Student: Which surface of the target does this minibinder cover?

Tutor: It covers a stretch of strands and neighbouring loops on a DUF669 domain-containing protein from Faecalibacterium. Every structure and binding effect we discuss is computed, not measured.

Student: The target sequence is MSELNYASALAALDGEFESASAQTGGSGVPAGRYNAILKEAKIVARTGGGIALSVSFIVTEGPYKGRYAFTSYGLSKNGLPFFKGFLQMIQLPLTKLSELEKALPLFPGHMCVIDVRPDRKNPQYTMTYVDRYLGMGNVADYLKPPAQPAAQDDLIPVDEPDDFPFN

The starting binder is SEVERVKRRISEIERLLDAENDPEKRARYLELLTQNFIELYYAVKEEYGGDADEDELDLIDNRAINYQAIYDIARE

How do they meet?

Tutor: Mostly through the binder's third helix, which lies against the target's Val44, Phe70 and Tyr125. Binder aspartates pair with the target's Lys42, Arg46 and Lys121.

Student: What does p.Arg63Gln do in that helix?

Tutor: It is predicted to strengthen binding and becomes the current lead. Arginine only grazes target Tyr125 and Thr126, whereas glutamine rests against Tyr125 and hydrogen-bonds to the Thr126 backbone. The binder shifts, bringing its Phe37 against Tyr125 too. The shorter, neutral amide seems well placed to reach that backbone.

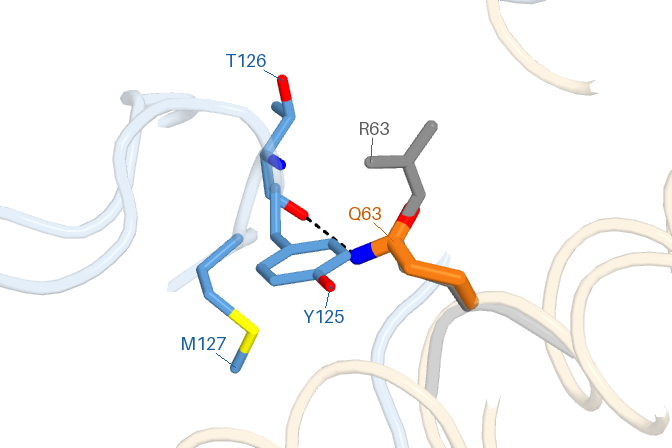
The p.Arg63Gln site with target Tyr125, Thr126 and Met127, showing the old side chain in gray, the new in orange and target residues in blue. Throughout, dashed lines are the polar contacts of just the one model drawn; a bond that most other predictions lack is treated as absent in the text.

Student: And p.Gln63Phe at the same position?

Tutor: This candidate scores below the current lead, so glutamine stays. Phenylalanine still touches target Tyr125, but its ring cannot hydrogen-bond to Thr126, which probably matters. The binder also moves, separating its Glu56 and Ile65 from target Asn122 and Ser72, respectively.

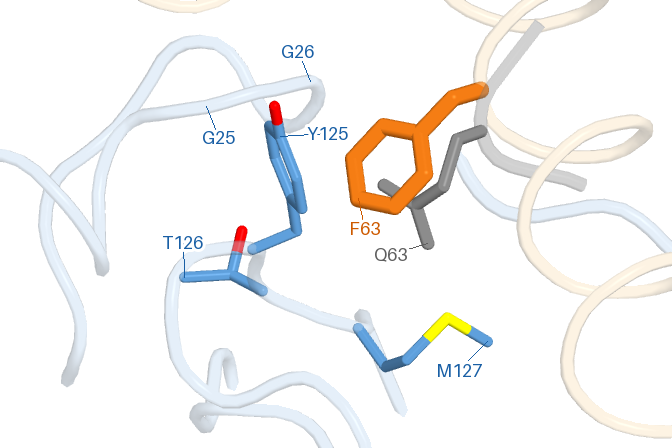
The p.Gln63Phe site with target Tyr125, Thr126 and Met127.

Student: What about p.Asn62Lys, next door?

Tutor: It is expected to be a stronger binder and is carried forward. Asparagine's hydrogen bond to target Ser72 gives way to lysine packing against Met127, where its long hydrocarbon stem may suit the nonpolar methionine. As the binder resettles, its Tyr42 switches its hydrogen bond from the backbone of target Thr47 to that of Gly48.

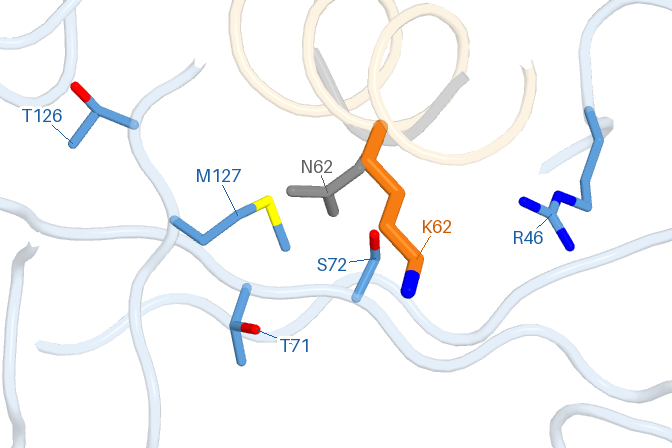
The p.Asn62Lys site with target Arg46, Ser72 and Met127.

Student: How does p.Ile70Ala fare, further along the helix?

Tutor: It scores above the current lead and takes its place. Both side chains touch target Phe70, so the contacts alone don't explain the gain. The binder shifts, and perhaps a small methyl group lets the helix settle more comfortably.

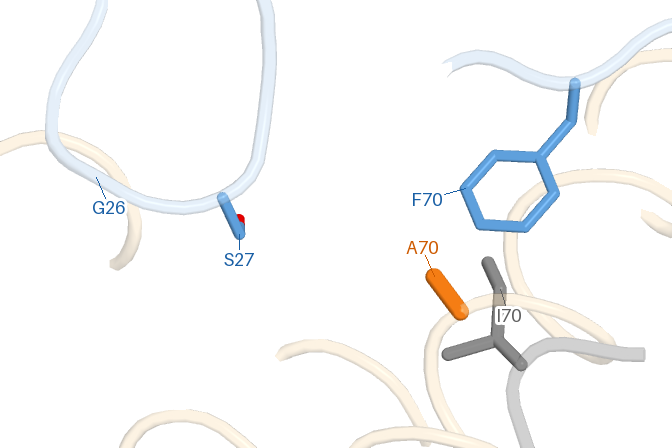
The p.Ile70Ala site with target Gly26, Ser27 and Phe70.

Student: With Lys62, Gln63 and Ala70 in the binder, what does p.Ile65Gln do?

Tutor: The replacement is predicted to weaken binding and is dropped. This third-helix isoleucine lies against target Val44 and Ser72. Glutamine keeps the Val44 contact and hydrogen-bonds to Ser72, while binder Asp61 gains a hydrogen bond to target Thr47. Those bonds may not repay the cost of stripping water from an amide and placing it beside valine.

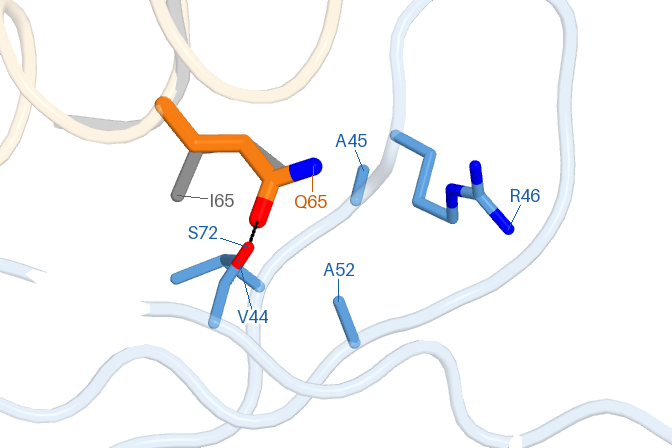
The p.Ile65Gln site with target Val44, Ala52 and Ser72.

Student: And p.Arg28Trp, in the second helix?

Tutor: It scores about level with the current lead, which stands. The binder's placement changes, but neither arginine nor tryptophan makes lasting contact with the target.

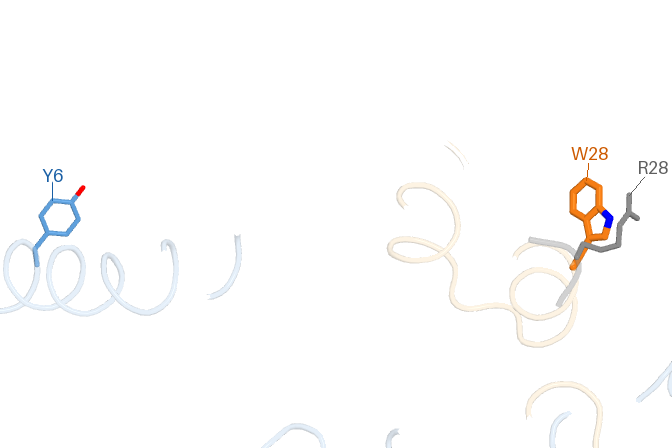
The p.Arg28Trp site with target Tyr6.

Student: What happens with p.Asn66Trp, in the third helix?

Tutor: This candidate is expected to be a weaker binder, so asparagine stays. Both residues touch target Phe70, and tryptophan also reaches Gly26. Binder Ile65 picks up target Ser54, but binder Asp61 stops packing against target Thr47. The bulky ring may push the helix into a less favorable position.

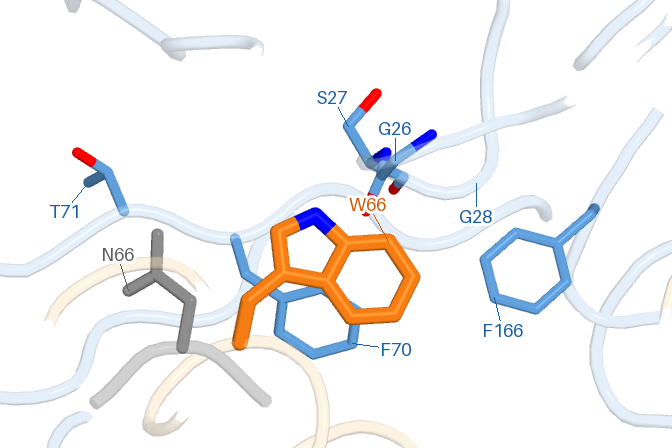
The p.Asn66Trp site with target Gly26, Phe70 and Thr71.

Student: How about p.Tyr42Leu, in the second helix?

Tutor: Predicted binding is about the same, and the current lead is kept. Tyrosine leans on target Thr47 and hydrogen-bonds to the Gly48 backbone, while leucine holds neither. Binder Asp61 and Ile65 also lose packing against target Thr47 and Ser72, respectively. Apparently some visible contacts contribute little.

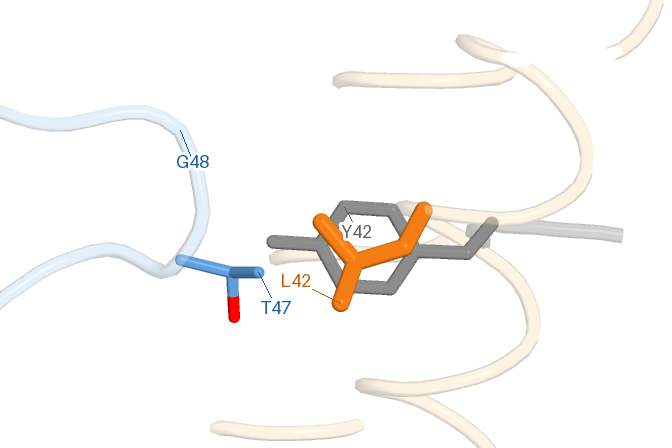
The p.Tyr42Leu site with target Thr47 and Gly48.

Student: What does p.Leu59Phe do, early in the third helix?

Tutor: It scores much like the current lead, so leucine remains. Either side chain nestles among target Asp119, Asn122, Tyr125 and Met127, suggesting room for different hydrophobic shapes. Binder Glu56 trades its packing and its hydrogen bond to Tyr125 for a hydrogen bond to Asn122, while binder Glu14 takes over at Tyr125, possibly compensating.

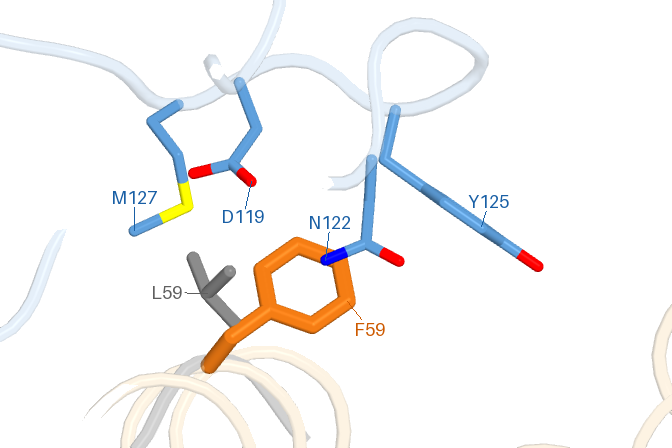
The p.Leu59Phe site with target Asp119, Asn122, Tyr125 and Met127.

Student: And p.Arg9Val, in the first helix?

Tutor: No real change in binding is predicted, and it isn't kept. Neither residue steadily touches the target. Elsewhere, binder Tyr67 gains a hydrogen bond to the target's Gly26 backbone, but binder Glu76 nears the like-charged target Glu40, and binder Asp61 loses its packing against target Thr47.

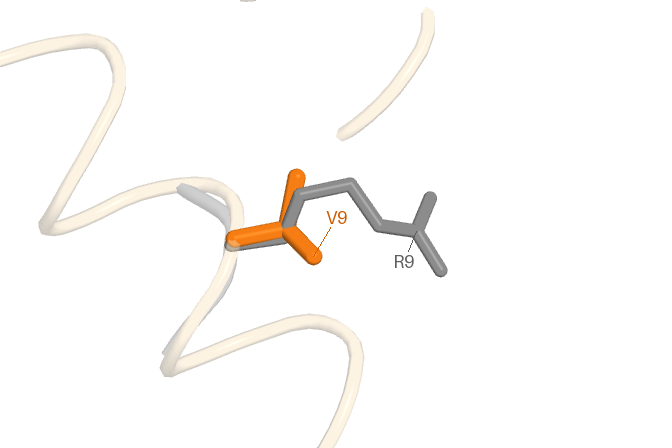
The p.Arg9Val site, with no target residue near enough to show.

Student: How does p.Arg26His compare, in the second helix?

Tutor: It scores roughly even, leaving the current lead in place. Histidine reaches target Ser27, where arginine has no stable partner, while binder Glu76 again approaches target Glu40. These effects may be small or may cancel.

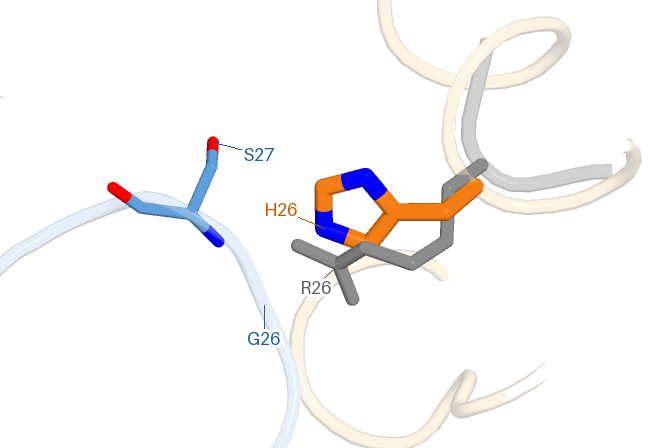
The p.Arg26His site with target Gly26 and Ser27.

Student: What about p.Asp18Thr, in the first helix?

Tutor: Binding is expected to be similar, so aspartate stays. It merely brushes target Gln23 and Thr24, and threonine makes no consistent contact, so there seems little to lose.

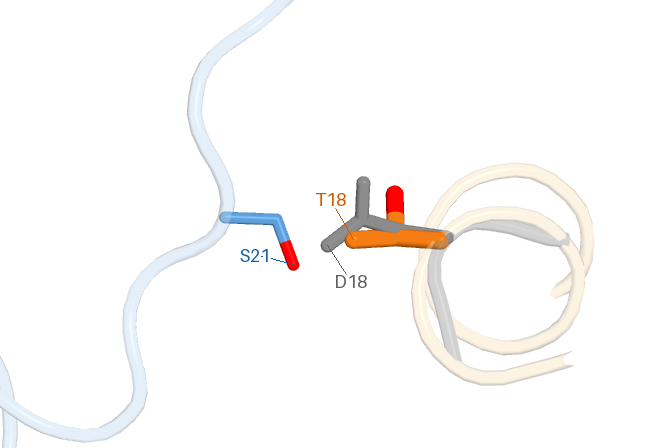
The p.Asp18Thr site with target Ser21.

Student: And p.Glu12Asn, in the same helix?

Tutor: This candidate scores alongside the current lead and is set aside. Neither side chain holds on to the target. The binder shifts and its Tyr67 hydrogen-bonds to the target's Gly26 backbone, without evident benefit.

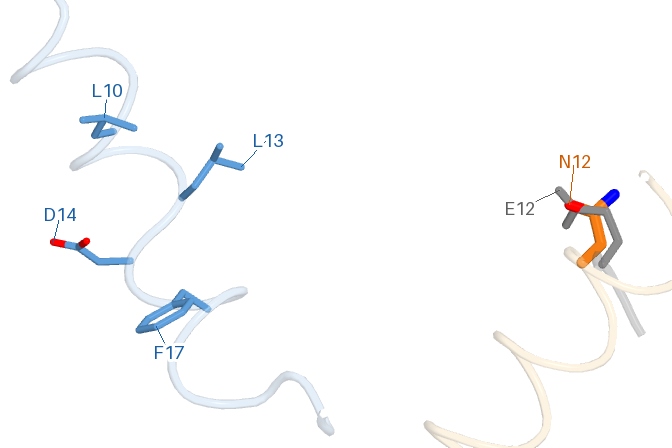
The p.Glu12Asn site with target Leu10, Leu13, Asp14 and Phe17.

Student: What does the neighbouring p.Ile13Leu do?

Tutor: It leaves predicted binding essentially unchanged, and isoleucine remains. The binder moves, but neither of these similar hydrophobic residues keeps in touch with the target.

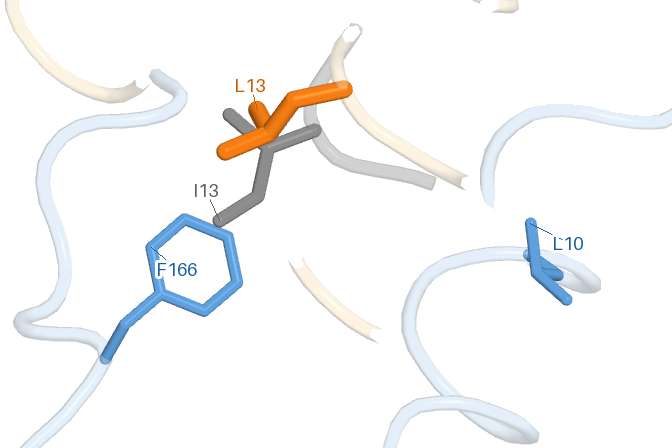
The p.Ile13Leu site with target Leu10 and Phe166.

Student: Back in the third helix, how does p.Ala70Leu fare?

Tutor: It scores below the current lead, which keeps alanine. Leucine retains the contact with target Phe70 and adds Gly28. Since both leucine and isoleucine trail alanine here, the likely explanation is that this spot suits a small side chain.

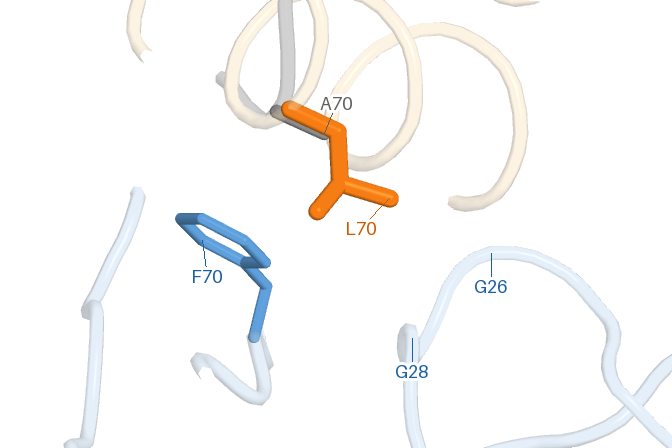
The p.Ala70Leu site with target Gly26, Gly28 and Phe70.

Student: And p.Gln35Phe, in the second helix?

Tutor: It is predicted to bind about equally and isn't adopted. Neither the amide nor the ring finds a regular target partner. Binder Asp61 loses its packing against target Thr47, at no apparent cost.

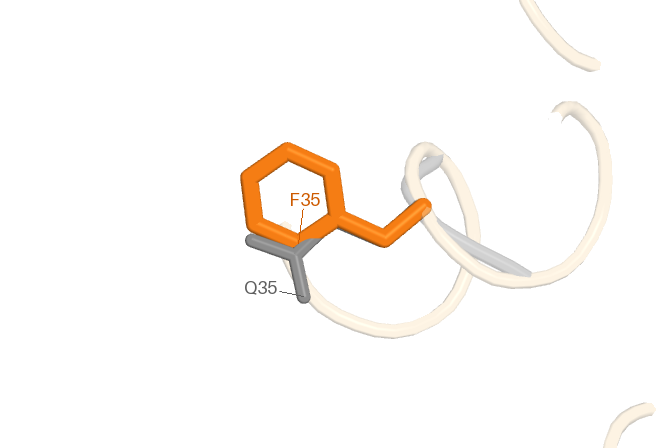
The p.Gln35Phe site, with no target residue near enough to show.

Student: What happens with p.Tyr42Val?

Tutor: It scores on a par with the current lead, so tyrosine stays. Like leucine, valine gives up target Thr47 and Gly48, reinforcing the inference that this tyrosine is dispensable. Binder Asp61 also stops packing against Thr47, and binder Glu76 nears target Glu40.

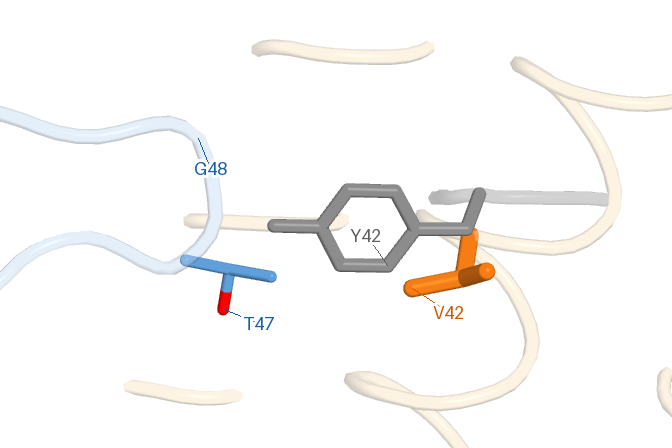
The p.Tyr42Val site with target Thr47 and Gly48.

Student: How about p.Glu12Trp, in the first helix?

Tutor: Expected binding is much the same, and the current lead stands. Unlike glutamate, tryptophan lies against target Pro157, Glu160 and Pro161 and hydrogen-bonds to the Asp159 backbone. Binder Leu17 also meets target Ser27. The target's tail may be too flexible to reward the tryptophan, though the contacts don't settle that.

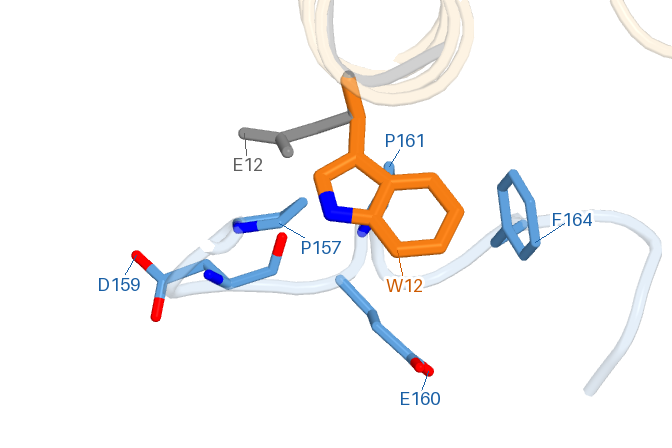
The p.Glu12Trp site with target Pro157, Asp159, Glu160 and Pro161.

Student: Which candidate comes out best overall?

Tutor: The one carrying p.Asn62Lys/p.Arg63Gln/p.Ile70Ala. It scores far above the starting binder, and its interface is confidently predicted. Its sequence is SEVERVKRRISEIERLLDAENDPEKRARYLELLTQNFIELYYAVKEEYGGDADEDELDLIDKQAINYQAAYDIARE

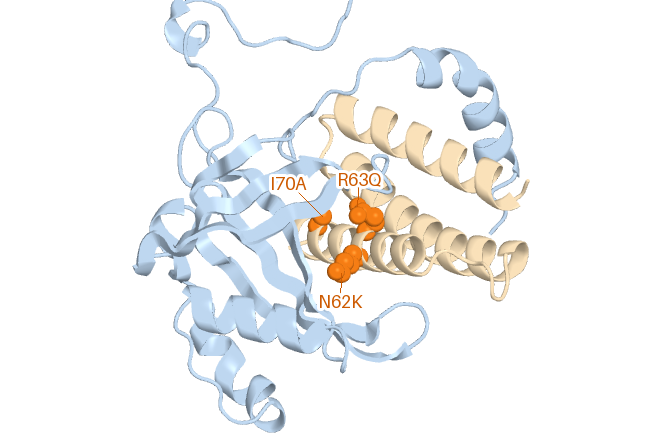
The whole final complex, with the target pale blue, the binder pale orange and side chains differing from the start as orange spheres.

Student: So what does this target want from a binder?

Tutor: The predictions favor an interface carried by the third helix. On the binder, that means glutamine at 63 to hydrogen-bond with the target's Thr126 backbone, lysine at 62 against target Met127, and a small alanine at 70 beside target Phe70. Binder position 65 favors hydrophobic isoleucine against target Val44, while 59 accepts leucine or phenylalanine by target Tyr125.

Acidic binder residues complete the modelled interface: Asp53 and Asp55 pair with target Lys121, Asp58 and Asp61 with target Arg46, Asp72 with target Lys42, and Glu76 with target Lys39, although no replacement tests them.

The predictions argue against phenylalanine at binder position 63, glutamine at 65, tryptophan at 66 and bulky aliphatic residues at 70. The replacements in the first two helices make little difference, so the predictions favor a good fit along the third helix over extra contacts elsewhere.